# Substitutions in a minibinder against a transglycosylase SLT domain-containing protein

The target was a transglycosylase SLT domain-containing protein.

Target sequence: MKHRLATLFSWALTLSSAIFPSQSYAVAVADRMAKDENPTKNEQKEIRWTKSLSKSYAKALISAQYENWSNSEYKALLKLWGKESNWDHTADNPKSSAFGIPQLMGLKPSTPAPEQIARGLAYIQHRYGKPSIAWAHWRRYGWY

Starting binder sequence: MTKEQQKKIYYAIAKVLFSDNKLKVSEEKKELFYKYVDKIIDNSDKEVAFEKFLIVFHLFFLQ

Predicted structure:
Amino acid sequence: MKHRLATLFSWALTLSSAIFPSQSYAVAVADRMAKDENPTKNEQKEIRWTKSLSKSYAKALISAQYENWSNSEYKALLKLWGKESNWDHTADNPKSSAFGIPQLMGLKPSTPAPEQIARGLAYIQHRYGKPSIAWAHWRRYGWY
Amino acid sequence: MTKEQQKKIYYAIAKVLFSDNKLKVSEEKKELFYKYVDKIIDNSDKEVAFEKFLIVFHLFFLQ
Repeated sequence: MKHRLATLFSWALTLSSAIFPSQSYAVAVADRMAKDENPTKNEQKEIRWTKSLSKSYAKALISAQYENWSNSEYKALLKLWGKESNWDHTADNPKSSAFGIPQLMGLKPSTPAPEQIARGLAYIQHRYGKPSIAWAHWRRYGWY
Repeated sequence: MTKEQQKKIYYAIAKVLFSDNKLKVSEEKKELFYKYVDKIIDNSDKEVAFEKFLIVFHLFFLQ
């Protein structure tokens, strides 16, 4: 009985060490990021640009820089870029130079997702004024 | 854009990311993260600063 309890404690400690980085690792990286040093390639791999994160970033950027766009404008954007790219920052149109989440001409494949989103919102503002107008255009013509 | 404007934007982004991802975050951990955000912005070019912000956010909250 005591042998099995000791084994469980050992296993639990090993599992905790192996599965999750310690808080000190996160702080050590943050300390380095706070200096005038560039991230390493391994540190860059800590960023996982999921659809969920891309959508959250777009919402955050609208809230910070497009305050006159209501939540209904964000909902229209969700639909528009859902149709354009399925919110995949690596989406590449084989029939044109359109690329990324917004499917914009002139985006390089190396363009990071946050820059793709920022440029896509600027394009929507410039050409359509707001996402719901861009979405209406897409519904009529199949492009925006 | 000034560094102070950049900080306001990054704070707004963090607030949305906390809310949308339903992150259970202690105020102590938020305060520590924001201190790092300030330093990152003060010491980095804009493009690199945002990448650093996301790396630290992921390590602090999205492991």

All structures and binding effects described here were predicted by computation, and none was measured in an experiment.

## Round 1

The first substitution was L to E at position 59, in binder helix 3, where the leucine lay against target Y25, A26, V29 and E46. Computed binding went down, and the starting design remained the running best. The glutamate still reached target Y25, A26 and V29, but its charge sat near target E46. Repulsion and the cost of burying a carboxylate were the likely causes.

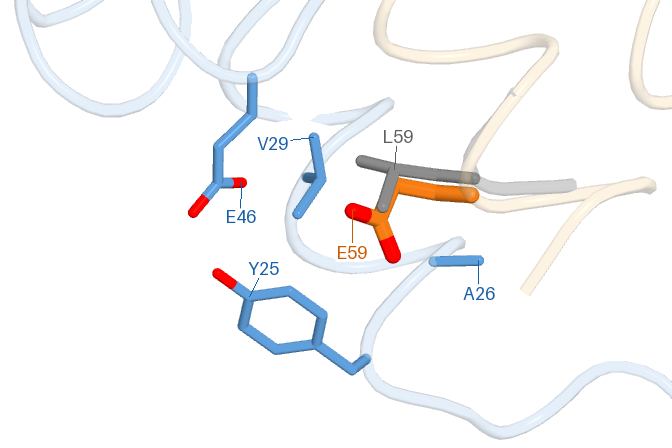
L to E at position 59, with the old side chain in gray, the new one in orange and target Y25, A26, V29 and E46 in blue. Dashes in these pictures mark polar contacts in a single prediction; the text counts only contacts that most of the models share.

## Round 2

Helix 3 received F to M at position 50 and L to A at position 59. The phenylalanine had touched target Y57 and P114, and the leucine target Y25, A26, V29 and E46. The modelled interface improved, and both substitutions were carried forward. Methionine gave up target P114 and alanine gave up target E46, while binder N21 gained a hydrogen bond to target S56. Reduced bulk may have let the binder settle better, though neither substitution could be credited alone.

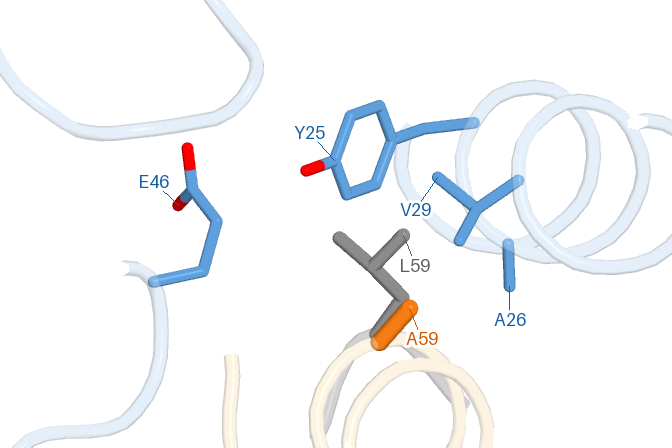
L to A at position 59, beside target Y25, A26, V29 and E46.

## Round 3

This round paired V to Y at position 16, in helix 1, with F to W at position 60, in helix 3. The valine had contacted target K59 and A60, and the phenylalanine target A26 and A30. Computed binding went down sharply, and the pair was dropped. Tyrosine hydrogen-bonded to target S63 and tryptophan kept the old partners, but neighbouring binder L17 and A59 lost packing. The larger rings may have propped the helices away from the target.

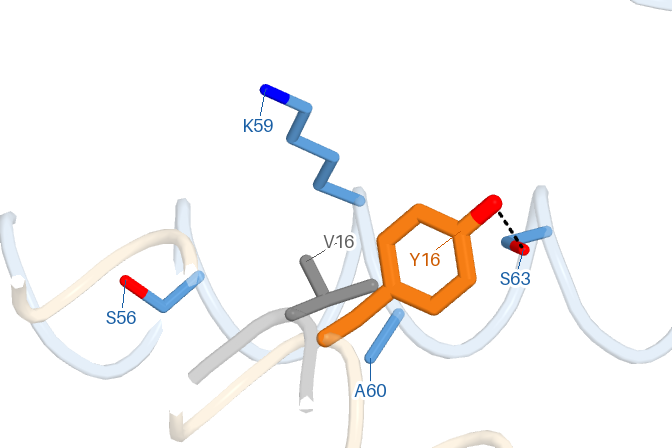
V to Y at position 16, with target S56, K59, A60 and S63.

## Round 4

V to A at position 16 came with E to F at position 51, in helix 3. The valine had rested on target K59 and A60, and the glutamate on target P39 and Q44. The modelled interface deteriorated, leaving the running best unchanged. Alanine retained only target A60, while phenylalanine met target Q44, I47 and P112. Binder N21 also lost its hydrogen bond, so a looser helix 1 perhaps outweighed the new aromatic contacts.

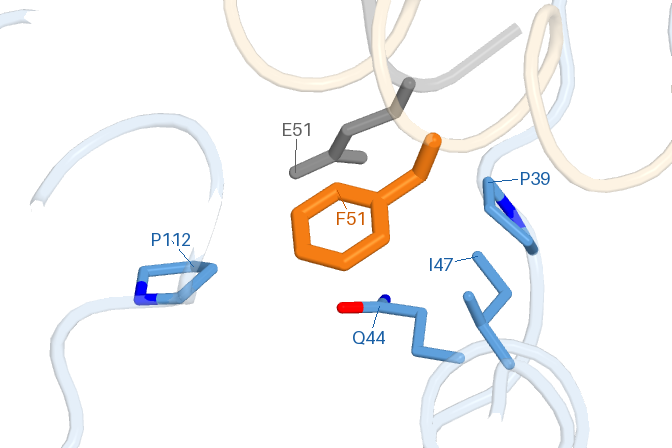
E to F at position 51, among target P39, Q44, I47 and P112.

## Round 5

The substitutions were Y to R at position 36, in helix 2, and E to V at position 51. The tyrosine had covered target A30 and D31 and hydrogen-bonded to the latter, while the glutamate had touched target P39 and Q44. Computed binding went far down, and neither was kept. Arginine formed a salt bridge with target D31, and valine kept the glutamate's partners. The ion pair may have been a poor replacement for the ring, but the valine could also have contributed.

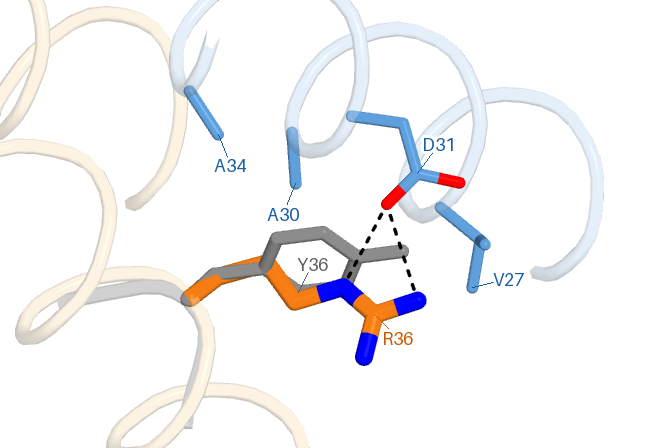
Y to R at position 36, facing target V27, A30, D31 and A34.

## Round 6

K to F at position 39, in helix 2, was combined with F to Y at position 60. The lysine had leaned on target A34, and binder F60 on target A26 and A30. The modelled interface deteriorated greatly, so the running best stood. The new phenylalanine still met target A34, but binder N43 lost its hydrogen bond to that residue's backbone. Tyrosine exchanged target A30 for V27, and its hydroxyl may have suited this nonpolar patch poorly.

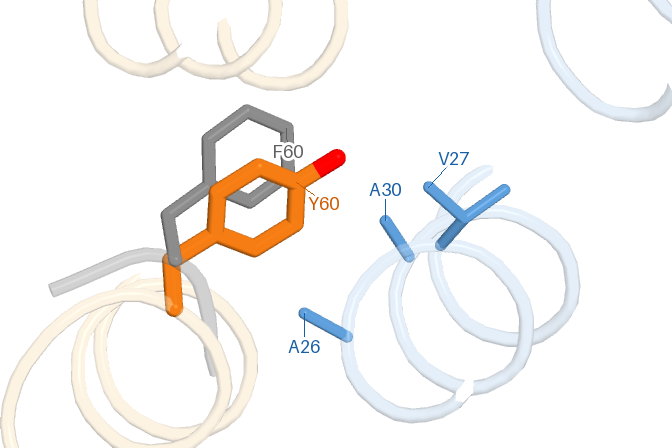
F to Y at position 60, near target A26, V27 and A30.

## Round 7

I to A at position 13, in helix 1, accompanied F to H at position 60. The isoleucine had contacted target A60 and A64, and the phenylalanine target A26 and A30. Computed binding went down by a wide margin, and both were discarded. Alanine only grazed target A60, and histidine reached only target A26. Lost hydrophobic coverage at either site was a plausible explanation.

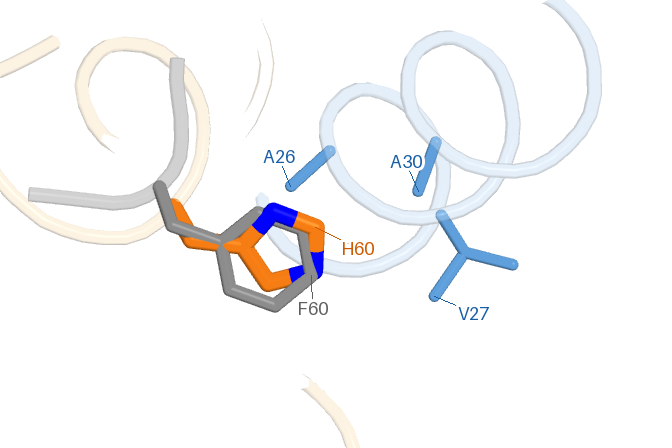
F to H at position 60, with target A26, V27 and A30.

## Round 8

Two lysines changed: K to R at position 39 and K to V at position 52, in helix 3. The first had touched target A34. The second had hydrogen-bonded to the backbone of target M33, K35 and E37 and lain against target M33 and P39. The modelled interface deteriorated severely, and the pair was rejected. The binder could not be placed reliably, so no new contacts could be read. Valine cannot donate side-chain hydrogen bonds, making a lost anchor the likely, though unisolated, cause.

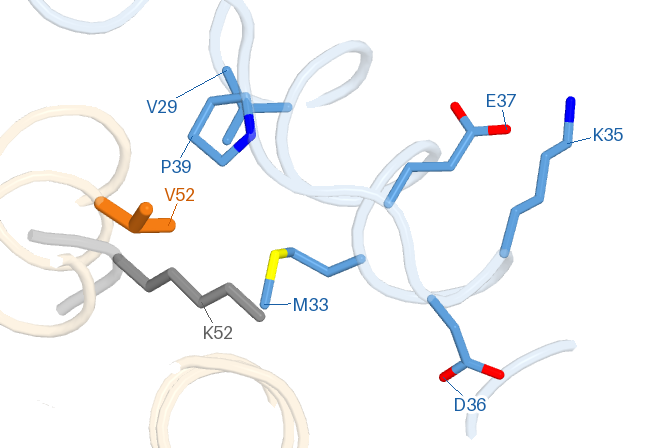
K to V at position 52, with target M33, K35, E37 and P39 among the residues drawn.

## Round 9

This round made F to Y at position 18, in helix 1, and S to H at position 44, in the loop after helix 2. The phenylalanine had no lasting target contact, and the serine only brushed target K35. Computed binding went up, and both joined the running best. Histidine settled against target A34 and hydrogen-bonded to the backbone of target K35, while tyrosine remained unengaged. The contacts suggested a role for histidine, but it was not tested alone.

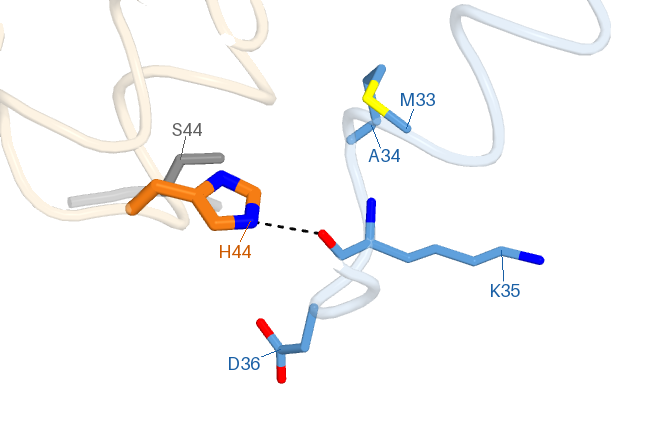
S to H at position 44, alongside target M33, A34, K35 and D36.

## Round 10

A to F at position 59 replaced a methyl group that sat against target A26 and V29. Computed binding went down steeply, and alanine stayed. The ring kept those partners and added target Y25, E43 and E46. Despite its wider reach, it probably fitted poorly in a tight site bordered by acidic residues.

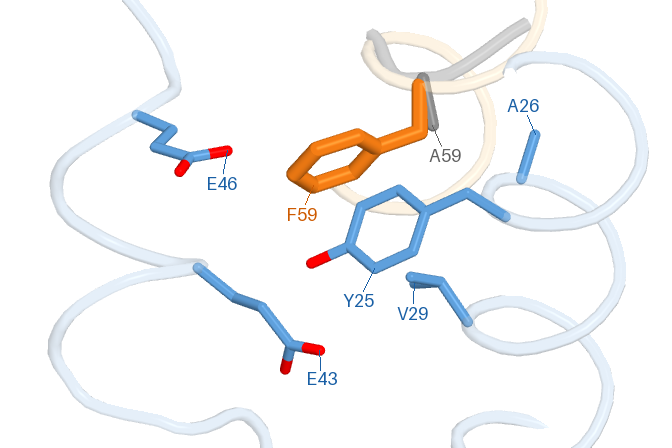
A to F at position 59, amid target Y25, A26, V29, E43 and E46.

## Round 11

Helix 3 took E to Q at position 51 and H to R at position 58. The glutamate had touched target P39 and hydrogen-bonded to target Q44, and the histidine had rested on target E46 and I47. The modelled interface deteriorated, and neither was retained. Glutamine merely skimmed target P39 and Q44, as arginine did target N42 and K45. Both apparently loosened the hold on this target loop.

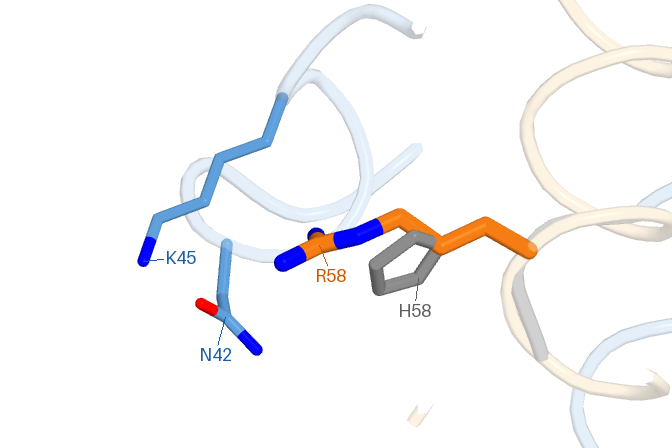
H to R at position 58 near target N42 and K45, with the old binder laid onto the new pose.

## Round 12

The single substitution was A to V at position 59, where alanine faced target A26 and V29. Computed binding went down, and the running best held. Valine added target Y25, but binder I13, L17 and N21 lost contacts. Even modest extra bulk here may have disturbed the seating of helix 1.

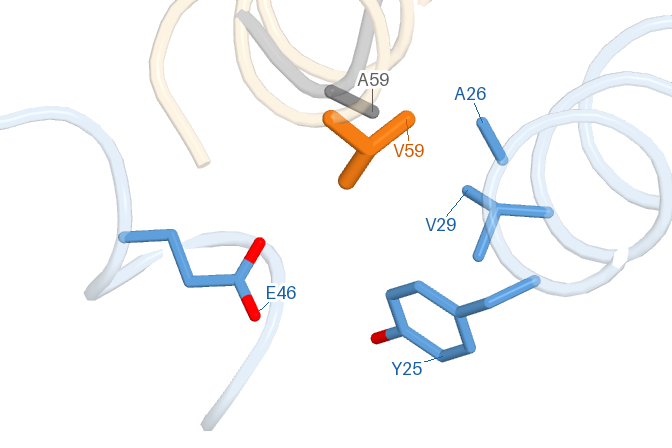
A to V at position 59, beside target Y25, A26, V29 and E46.

## Round 13

Q to E at position 6, in helix 1, was paired with E to P at position 47, early in helix 3. Neither old residue touched the target consistently. The modelled interface deteriorated markedly, and both were dropped. The new residues made no steady contact either, so direct interactions did not explain the result. Proline may have disturbed its helix, or the altered charges may have mattered.

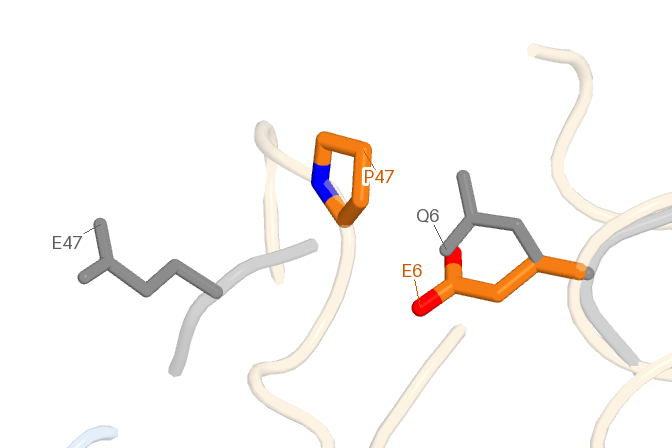
E to P at position 47 and Q to E at position 6, with the old binder laid onto the new pose and no target residue close enough to draw.

## Round 14

Y to V at position 36 came with L to F at position 54, in helix 3. The tyrosine had lain over target A30 and D31, hydrogen-bonding to the aspartate, and the leucine had contacted target W49, Y57 and P114. Computed binding went down heavily, so the running best was unchanged. Phenylalanine kept the leucine's partners, whereas valine reached only target A30. Losing target D31 seemed the likelier cause, though the substitutions were not separated.

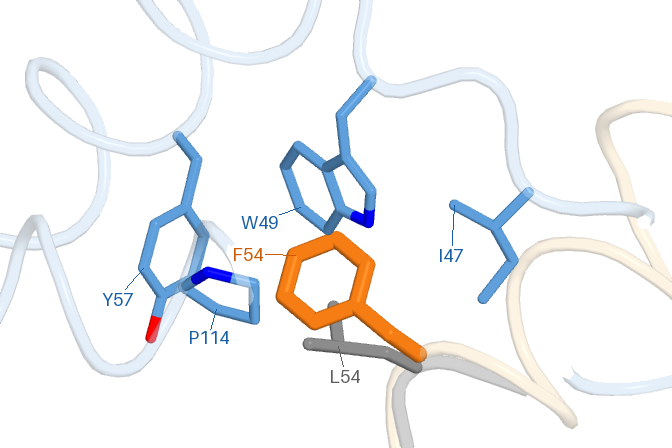
L to F at position 54, with target I47, W49, Y57 and P114.

## Round 15

This round combined I to V at position 13 with Y to L at position 36. The isoleucine had met target A60 and L61, and the tyrosine target A30 and D31. The modelled interface deteriorated substantially, and the pair was set aside. Valine touched target Y57 and A60, and leucine target V27 and A30. Leucine could not replace the hydrogen bond to target D31, which probably hurt, as may the contacts lost by binder L17, D20 and N21.

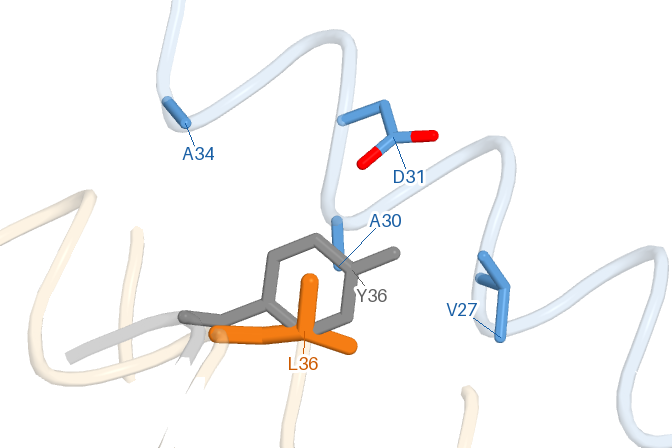
Y to L at position 36, facing target V27, A30, D31 and A34.

## Round 16

L to Q at position 54 altered a side chain that lay against target W49, Y57 and P114. The modelled interface improved, making this the running best. Glutamine instead contacted target E46 and I47 and hydrogen-bonded to the latter's backbone. The pose shifted, with binder M1 reaching target L61 and Q65, and binder Q5 bonding to the backbone of target A64. The amide probably suited the loop's available backbone, though the repositioning may also have helped.

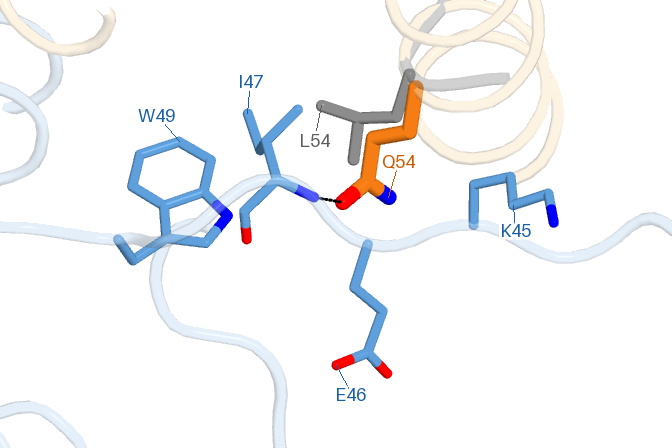
L to Q at position 54 near target K45, E46, I47 and W49, with the old binder laid onto the new pose.

## Round 17

In helix 1, Q to Y at position 5 replaced a glutamine that touched target A64 and hydrogen-bonded to its backbone. Computed binding went down, and glutamine was retained. Tyrosine found no stable partner, and binder M1 and I9 lost packing too. The glutamine had probably helped pin this end of the helix.

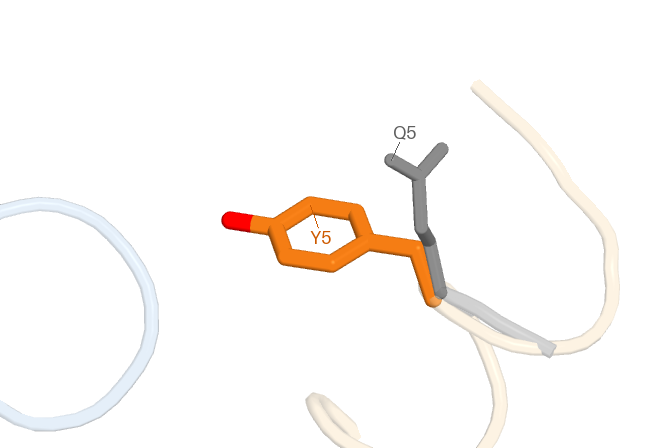
Q to Y at position 5, with the old binder laid onto the new pose and no target residue near enough to show.

## Round 18

K to R at position 52 was paired with A to L at position 59. The lysine had bonded to the backbone of target M33, K35 and E37 and touched target M33 and P39, while the alanine had met target A26 and V29. The modelled interface deteriorated, and neither was adopted. In a shifted pose, arginine kept the hydrogen bonds but lost target P39, and leucine exchanged target A26 for Y25. Crowding at binder position 59 would fit earlier rounds, although arginine may have shared the cost.

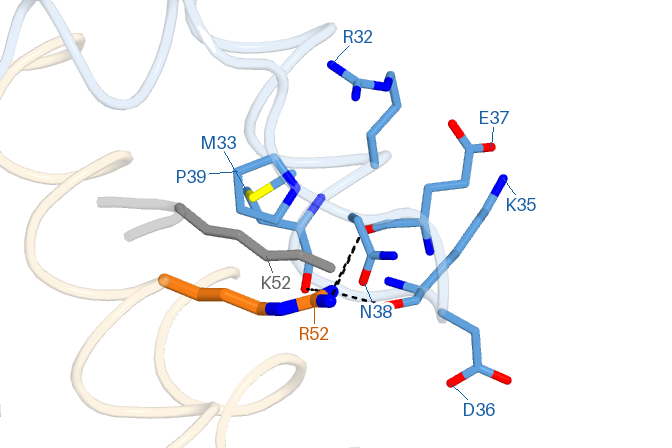
K to R at position 52, beside the target stretch from R32 to P39.

## Round 19

Helix 3 received I to R at position 55 and F to W at position 60. The isoleucine had nestled among target M33, P39, E43 and Q44, and the phenylalanine had touched target A26. Computed binding went down sharply, and the running best stood. Arginine hydrogen-bonded to the backbone of target E43 and Q44, and tryptophan to that of target A26. However, binder K52 lost its bonds to target M33 and K35, suggesting that the larger side chains displaced a more valuable interaction.

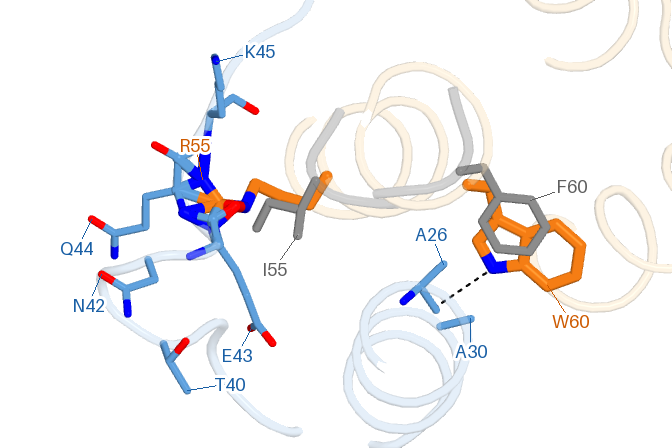
I to R at position 55 and F to W at position 60, with target residues including A26, A30, E43, Q44 and K45.

## The overall best design

The best design came from round 16, with computed binding far above that of the start. It carried F to Y at position 18, S to H at position 44, F to M at position 50, L to Q at position 54 and L to A at position 59.

Final binder sequence: MTKEQQKKIYYAIAKVLYSDNKLKVSEEKKELFYKYVDKIIDNHDKEVAMEKFQIVFHAFFLQ

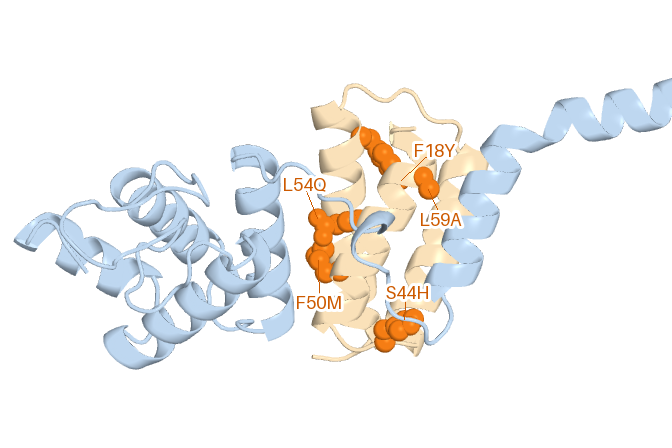
The whole final complex, with the target in pale blue, the binder in pale orange and side chains that differ from the start as orange spheres.

## What this target wants from a binder

The predictions favored polar side chains that reached the backbone of the target's long loop and the helix end before it. Binder K52 bonded to target M33, K35 and E37, binder H44 to target K35, and binder Q54 to target I47. Of these, only the glutamine's benefit was isolated. Binder E51 and H58 also held this loop, and binder Q5 made a further backbone bond at target A64.

Along the target helix from A26 to A34, the predictions favored a small alanine at binder position 59, phenylalanine at 60, and a tyrosine at 36 that both packed and hydrogen-bonded to target D31. Evidence for the two aromatics came only from paired substitutions. Aliphatic residues completed the modelled interface, with binder I40, I55 and V56 around target M33, and binder I9, I13, V16 and L17 along the helix bearing target L53 and Y57.

The predictions disfavored bulk or negative charge at binder position 59, tyrosine at 5, and every pair that replaced binder Y36, E51, K52 or F60. They favored preserving the existing backbone hydrogen bonds and close fit over adding contacts with larger side chains.